# Stepwise edits to a nanobody designed against ZapA

The target was cell division protein ZapA from Massilia sp. Root418.

Target sequence: MQEEIVMLDLNPSFTYDDVTRSLNEHIEFTASLVRDYRTQGKPGEARLLANSLSGAFALWERITRGQQRKDDALRLEQAIGRLQAEATPG

Starting nanobody, numbered sequentially: DVQLVESGGGVVQPGGSLRLSCVASGYTLRGFVLGWYRQAPGKEREKVAHILSSEYIYYADSAKGRFTISRDESKNTVYLQMNSLRPEDTAAYYCRAENLLQELDYWGQGTLVTVSS

Predicted complex (target, then binder):
Amino acid sequence: MQEEIVMLDLNPSFTYDDVTRSLNEHIEFTASLVRDYRTQGKPGEARLLANSLSGAFALWERITRGQQRKDDALRLEQAIGRLQAEATPG
Amino acid sequence: DVQLVESGGGVVQPGGSLRLSCVASGYTLRGFVLGWYRQAPGKEREKVAHILSSEYIYYADSAKGRFTISRDESKNTVYLQMNSLRPEDTAAYYCRAENLLQELDYWGQGTLVTVSS
Repeated sequence: MQEEIVMLDLNPSFTYDDVTRSLNEHIEFTASLVRDYRTQGKPGEARLLANSLSGAFALWERITRGQQRKDDALRLEQAIGRLQAEATPG
Repeated sequence: DVQLVESGGGVVQPGGSLRLSCVASGYTLRGFVLGWYRQAPGKEREKVAHILSSEYIYYADSAKGRFTISRDESKNTVYLQMNSLRPEDTAAYYCRAENLLQELDYWGQGTLVTVSS
């Protein structure tokens, strides 16, 4: 019965803008915590959390394959890279 | 040019409540992470809470269950409702607005909260 209902469901879709906004939001939310770990003298925690964003970006790349706007990918990757560099002990 | 102005601080007895407000001017803060931080004398500034949206809220352990952060997009304002206040909550409270992708990071001037018997 559940499977029959699913087969009749109109395929919901997420637009490129939906998934890109979702990544944007996750990066922003996470960045605030990374910066806090840095100021608390917890660089290991900051680095682990900042590095997790590489996985989120890789998922975004897979989902958006063939549809990516070049400027979006560059901006998102650069923002993640800046955060990861800030999280590394100097 | 974003300016963040906090208000609502004051002196209360232990167990009391205060509501802090932070109004932004000069820019809409949609998409920003809005946060409350505090700094007690002789201590480092620490995050209390932050909000991106109703689905993305963080509370520090010291704030969970007692403090509620919220935002009103139409008034460009973030709030911190503080209940069951304790002497250790005594600090200057600062509003912060962050956006990593735009490389923007703003702080307010602070509002003083004193909890004393």

All structures and outcomes described here were computed rather than measured, and may not reflect real binding.

## Step 1: L52F and L100K

Binder L52, in CDR2, lay against target E25 and F29. Binder L100, in CDR3, touched target A31, A79 and L83, while its backbone hydrogen-bonded to E28 and R82. With L52F and L100K, predicted binding went down sharply. No reliable complex emerged. Burying lysine among nonpolar residues was a plausible cost, although the larger F52 may have contributed.

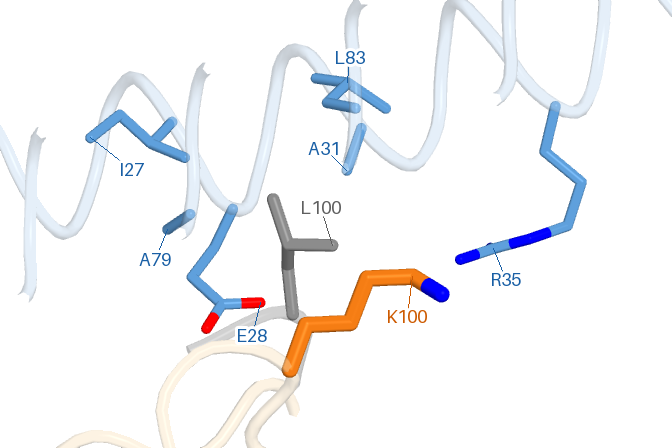
L100K near target A31, A79 and L83, with the old side chain gray, the new one orange and target residues blue. Here and below, any dashes link polar atoms that lie close in one sampled model; the discussion ignores those that don't recur across predictions.

## Step 2: L52A, Y56L and L100F

Binder L52 and Y56 both rested on target E25 and F29, and L100 sat among target A31, A79 and L83. Carrying L52A, Y56L and L100F, the binder was predicted to bind better than the starting design and became the baseline.

A52 kept the F29 contact and L56 kept both contacts. F100 additionally lay against target R35 and R82, although its backbone bond to R82 was lost, as was the contact of binder L101 with target A79. The ring probably filled this helical pocket more completely, but its contribution was not isolated.

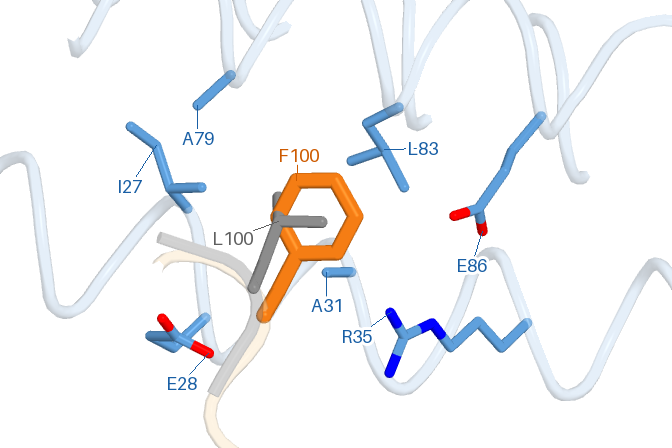
L100F among target A31, R35, A79 and L83.

## Step 3: L56V, N99G and L101M

Binder L56 touched target E25 and F29, N99 grazed E28, and L101 contacted N24 and E28. When L56V, N99G and L101M were introduced, modelled binding weakened greatly. The binder could not be placed reliably. Glycine may have loosened CDR3, or the shorter valine may have covered the helix less well.

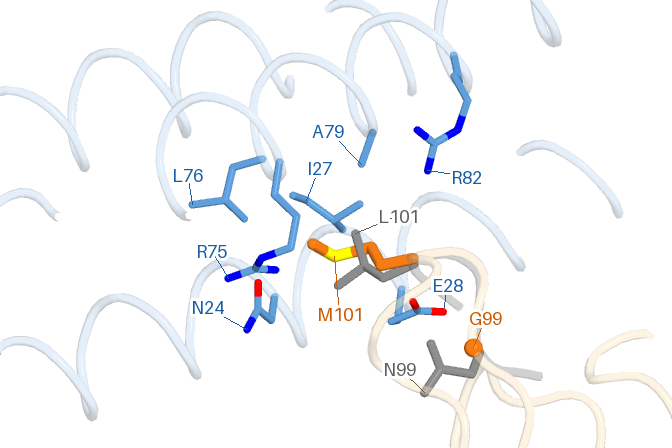
L101M and N99G near target N24, I27 and E28.

## Step 4: S53A

Binder S53, in CDR2, made only marginal contact with target E25. The S53A variant was predicted to be much less able to bind. A53 settled against E25, binder L56 lost that contact, and F100 reached target I27. These small changes did not readily explain the loss, though a hydroxyl may suit the acidic neighbor better than a methyl group does.

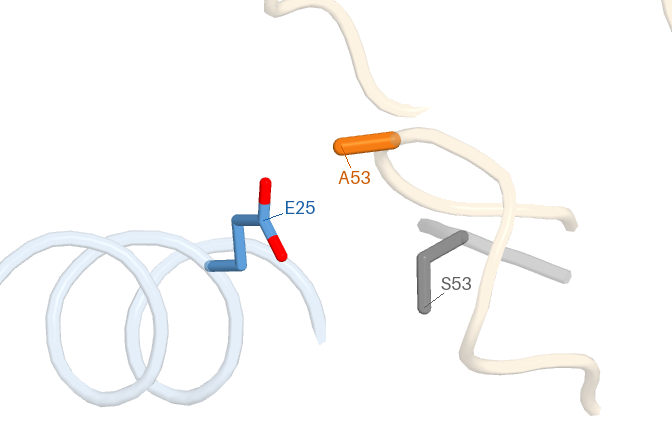
S53A beside target E25.

## Step 5: Y58G and N99D

Binder Y58, in CDR2, covered target F29 and L33, and N99 lay at the edge of E28. In the prediction, Y58G with N99D appeared to hurt binding badly. G58 scarcely reached F29, D99 sat near the like-charged E28, and binder Y37 no longer rested against target D36. Lost packing and charge repulsion probably both contributed.

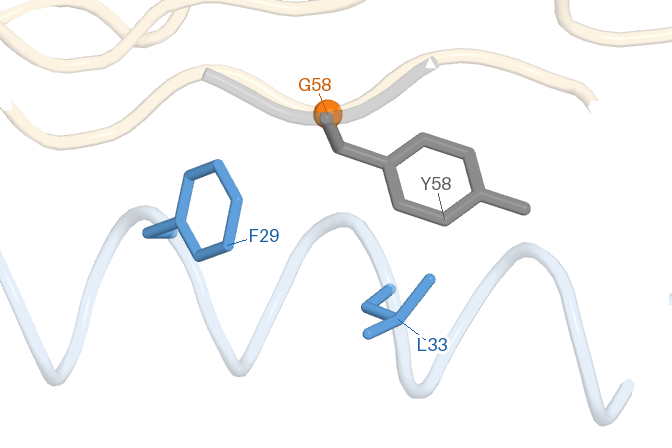
Y58G beside target F29 and L33.

## Step 6: V33H, S53H and L101S

Binder V33, in CDR1, leaned on target E28, S53 grazed E25, and L101 touched N24 and E28. With V33H, S53H and L101S, computed binding fell steeply. No dependable arrangement was found. The histidines may have crowded the helix, while serine removed most of the nonpolar surface at position 101.

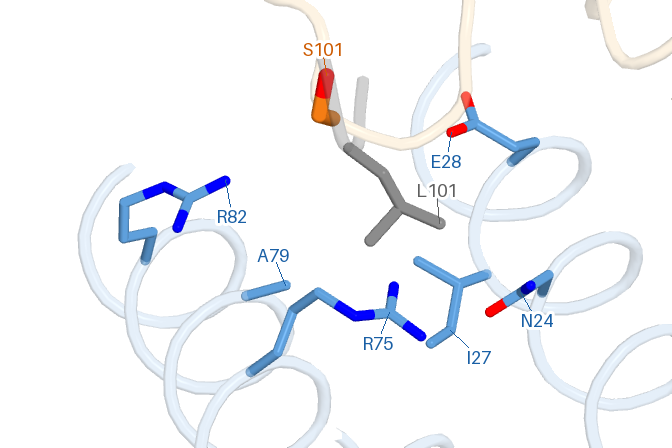
L101S overlaid on the baseline pose, near target N24, I27 and E28.

## Step 7: L101M

Binder L101 lay against target N24 and E28, with a backbone hydrogen bond to E28. Carrying L101M alone, the binder was expected to bind better than the baseline, and the edit was retained.

M101 kept the backbone bond and the N24 contact, and exchanged packing against E28 for target I27 and A79. Its flexible, unbranched side chain probably reached this nonpolar patch more easily. The loss in step 3 therefore seemed to stem from the accompanying edits or from the combination.

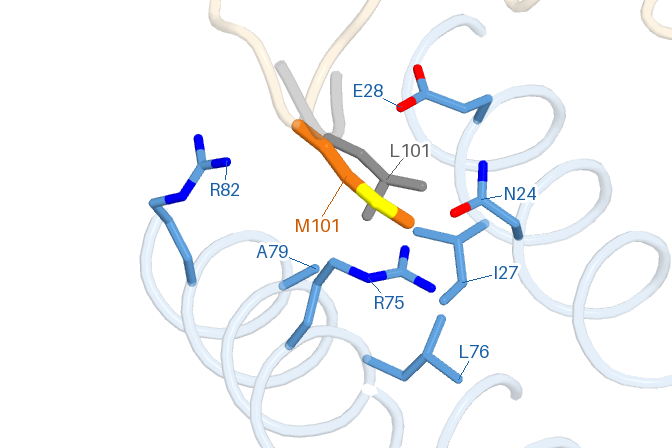
L101M among target N24, I27, E28 and A79.

## Step 8: H50I and Y58N

Binder H50 and Y58, both in CDR2, touched target F29 and L33, and H50 also hydrogen-bonded to S32 and the F29 backbone. When H50I and Y58N were introduced, predicted binding improved, and both joined the baseline.

I50 and N58 still contacted F29 and L33. The histidine's hydrogen bonds disappeared, and in the binder framework Y37 lost its contacts with target D36 and K47 its bond to S32. A better nonpolar fit may have outweighed these losses, but neither edit was tested alone.

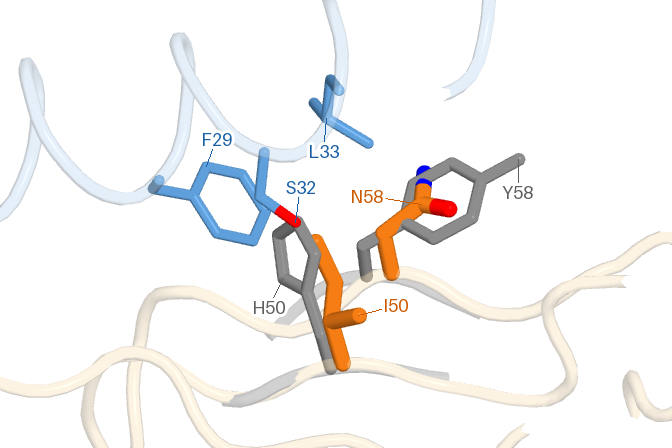
H50I and Y58N against target F29, S32 and L33.

## Step 9: N58S

Binder N58 touched target F29 and L33. The N58S variant was predicted to be about as able to bind as the baseline and was not retained. S58 contacted only F29, suggesting that reaching L33 from here mattered little while binder I50 covered it.

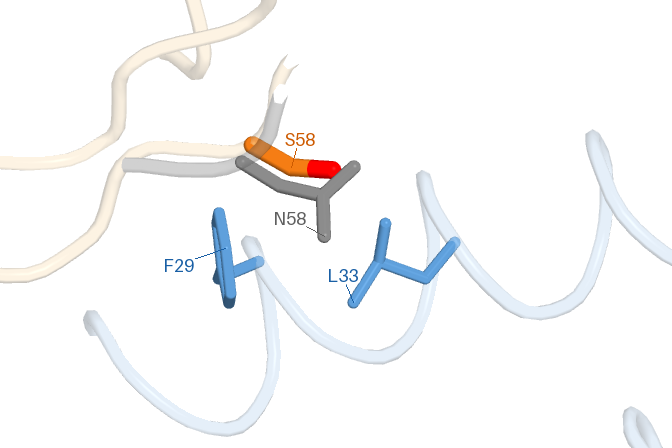
N58S beside target F29 and L33.

## Step 10: S53F, N58D and E98V

Binder S53 grazed target E25, N58 touched F29 and L33, and E98, in CDR3, hydrogen-bonded to S32. Together, S53F, N58D and E98V appeared to damage modelled binding severely. The complex was too uncertain for contacts to be assigned. Possible costs included bulk at position 53, a charge beside the nonpolar patch, and valine's lack of a hydrogen-bonding side chain.

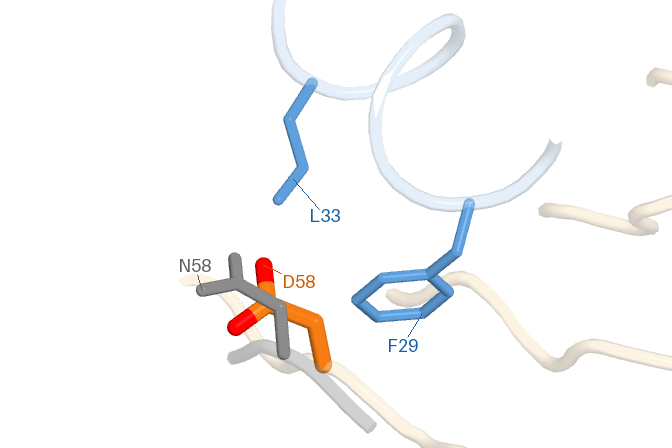
N58D beside target F29 and L33.

## Step 11: L56F and I57L

Binder L56 rested on target E25 and F29, while I57 only brushed F29. With L56F and I57L, predicted binding stayed about level, and the baseline was kept. F56 added target H26, L57 remained marginal, and binder S53 gained a hydrogen bond to E25. This edge of the site apparently accommodated a ring without clear benefit.

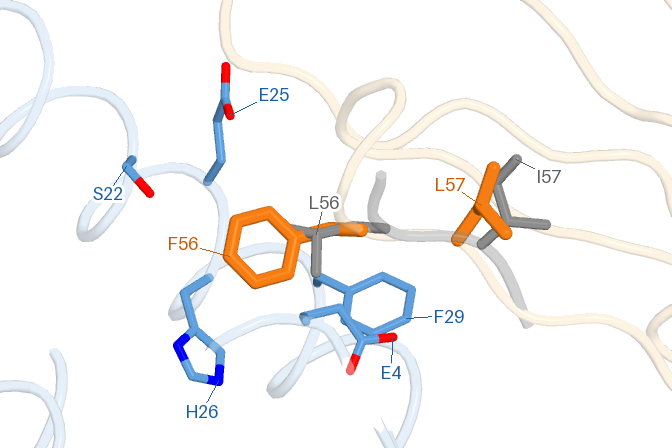
L56F and I57L near target E25, H26 and F29.

## Step 12: S53P, L56F and F100R

Binder S53 bordered target E25, L56 touched E25 and F29, and F100 filled the pocket formed by A31, R35, A79, R82 and L83. Carrying S53P, L56F and F100R, the binder was predicted to bind far worse than the baseline. No credible placement resulted. Since F56 had been tolerated, the likelier causes were proline distorting CDR2 or arginine meeting two target arginines.

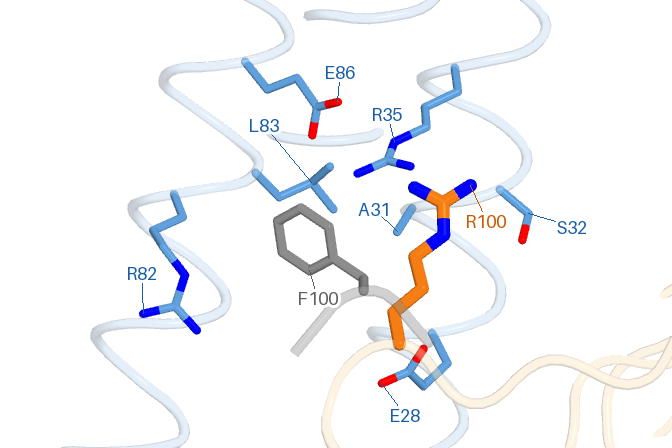
F100R near target R35, R82 and L83.

## Step 13: I50H, N58R and F100Y

Binder I50 and N58 shared target F29 and L33, and F100 occupied its pocket, reaching target A79. When I50H, N58R and F100Y were introduced, computed binding weakened markedly.

H50 regained its bond to target S32, and R58 bonded to target Y37. Y100 bonded to target E86 and the L83 backbone but left A79, and binder E98 no longer packed against S32. The added hydrogen bonds may not have repaid the cost of removing water from these polar groups.

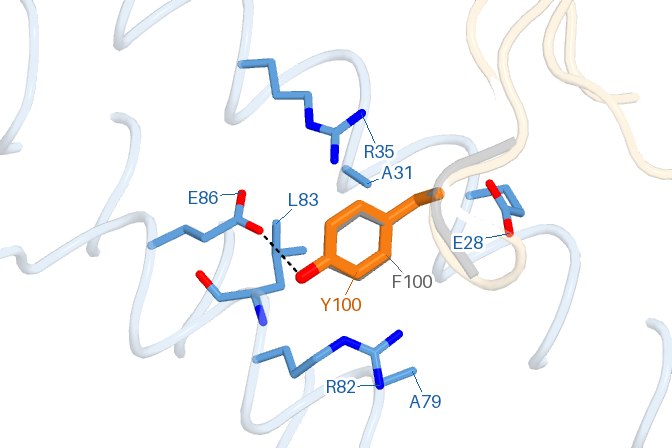
F100Y near target A79, L83 and E86.

## Step 14: G31A, V33I and N58F

In CDR1, binder G31 grazed target E28 and V33 leaned on it, while N58 touched target F29 and L33. The variant with G31A, V33I and N58F was expected to be far less able to bind. Binder A31 made no consistent contact, I33 added F29, and F58 kept both neighbors. The contacts did not explain the loss, although larger residues may have strained CDR1.

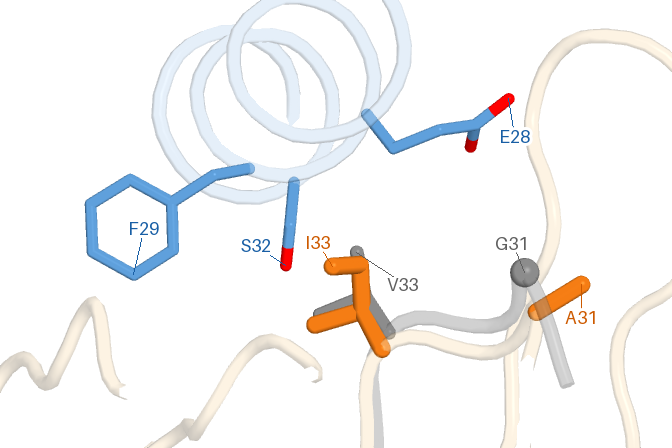
V33I and G31A near target E28, F29 and S32.

## Step 15: G31E, V33F and N58S

Binder G31 and V33 both faced target E28, and N58 lay on F29 and L33. As a set, G31E, V33F and N58S appeared to hurt predicted binding greatly. No trustworthy complex was obtained. N58S alone had been neutral, which pointed to CDR1, where glutamate could repel E28 and phenylalanine could crowd the helix.

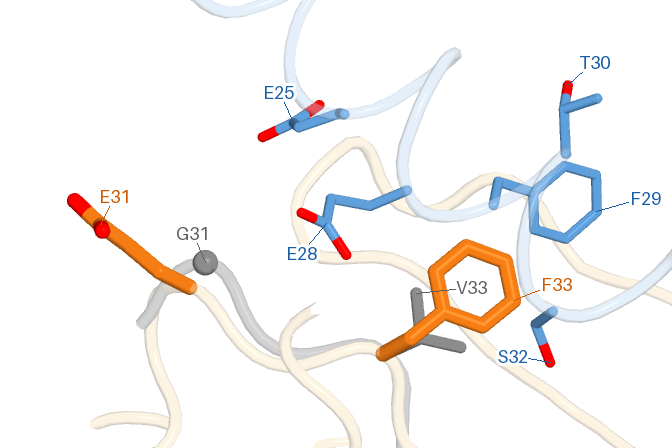
V33F and G31E overlaid on the baseline pose, near target E25, E28 and F29.

## Step 16: L56K and F100L

Binder L56 touched target E25 and F29, and F100 spanned the pocket between R35 and L83. With L56K and F100L, modelled binding dropped substantially.

The binder shifted, leaving L100 against target I27 and E28 and K56 against F29 alone. Binder I50, A52 and E98 lost interactions with target L33, F29 and S32, respectively. The ring may have anchored the binder's orientation, though lysine could also have driven the movement.

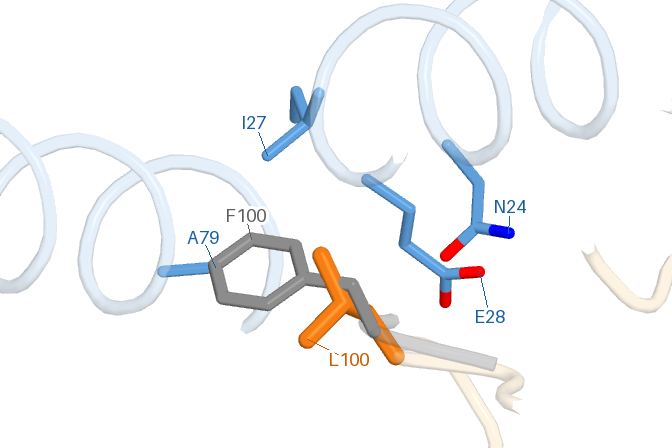
F100L near target N24, I27 and E28, with the baseline binder overlaid on the variant's pose.

## Step 17: I50L, L56V and E98Y

Binder I50 touched target F29 and L33, L56 touched E25 and F29, and E98 hydrogen-bonded to S32. Carrying I50L, L56V and E98Y, the binder was expected to bind much worse than the baseline.

L50 exchanged L33 for S32, V56 lost E25, and Y98 lay against target A31, S32 and R35 without the hydrogen bond. Binder Y37 regained target D36, but K47 lost its salt bridge there and F100 lost R35. The new contacts apparently failed to replace those displaced.

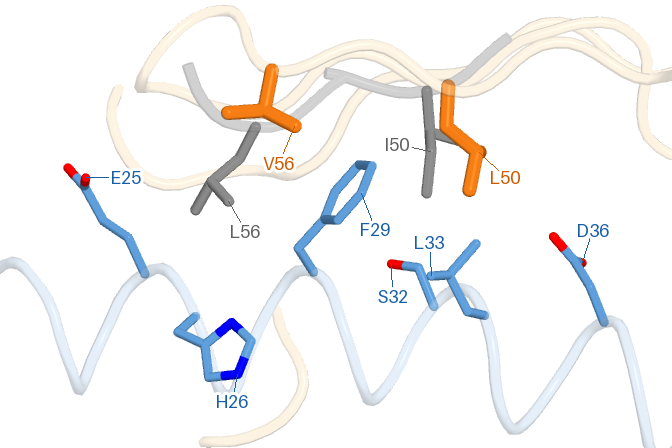
I50L and L56V near target E25, F29, S32 and L33.

## Step 18: I50K, I57S and F100Y

Binder I50 covered target F29 and L33, I57 brushed F29, and F100 sat in the pocket containing A79. When I50K, I57S and F100Y were introduced, predicted binding weakened, though less than in the other losses.

K50 left the nonpolar patch to hydrogen-bond with target S32 and form a salt bridge with D36. S57 stayed marginal, and Y100 again lost A79 while bonding to target E86 and the L83 backbone. As in step 13, trading nonpolar contact for polar bonds seemed unfavorable.

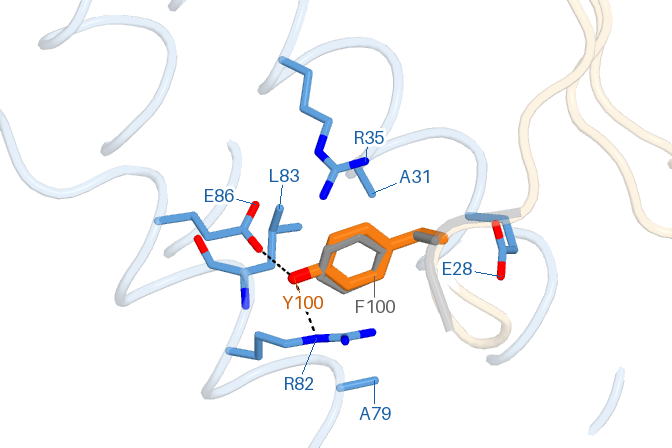
F100Y among target R35, A79, L83 and E86.

## Final design and preferences of the site

The best design was the baseline set in step 8, carrying H50I, L52A, Y56L, Y58N, L100F and L101M. It was predicted to bind far better than the starting nanobody, with a confidently modelled interface.

Final sequence: DVQLVESGGGVVQPGGSLRLSCVASGYTLRGFVLGWYRQAPGKEREKVAIIASSELINYADSAKGRFTISRDESKNTVYLQMNSLRPEDTAAYYCRAENFMQELDYWGQGTLVTVSS

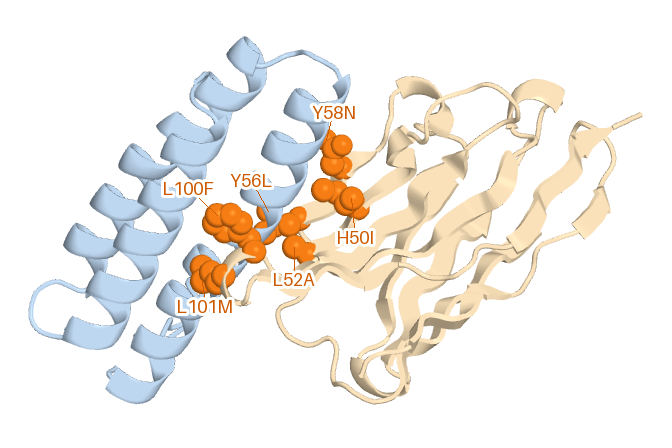
The final complex, with the target pale blue, the binder pale orange and side chains that differ from the start as orange spheres.

The predictions favored nonpolar contact in two regions. In CDR3, phenylalanine at 100 filled the pocket of target A31, R35, A79, R82 and L83, and methionine at 101 reached I27 and A79, with both backbones bonded to E28. In CDR2, I50, A52 and L56 surrounded target F29, with I50 also covering L33. Position 56 accepted leucine or phenylalanine, and 58 asparagine or serine. Of the retained edits, only L101M showed its benefit in isolation.

Around these regions, the favored designs kept compact G31 and V33 beside target E28, serine at 53 beside E25, E98 bonded to S32, and K47 paired with D36. The predictions disfavored replacing S53, even with alanine. On the weaker evidence of combined edits, they also disfavored charged or hydroxyl-bearing residues at 100, lysine at 50, valine at 56, larger CDR1 residues, replacement of E98, and acidic residues at 31 or 99 next to target E28.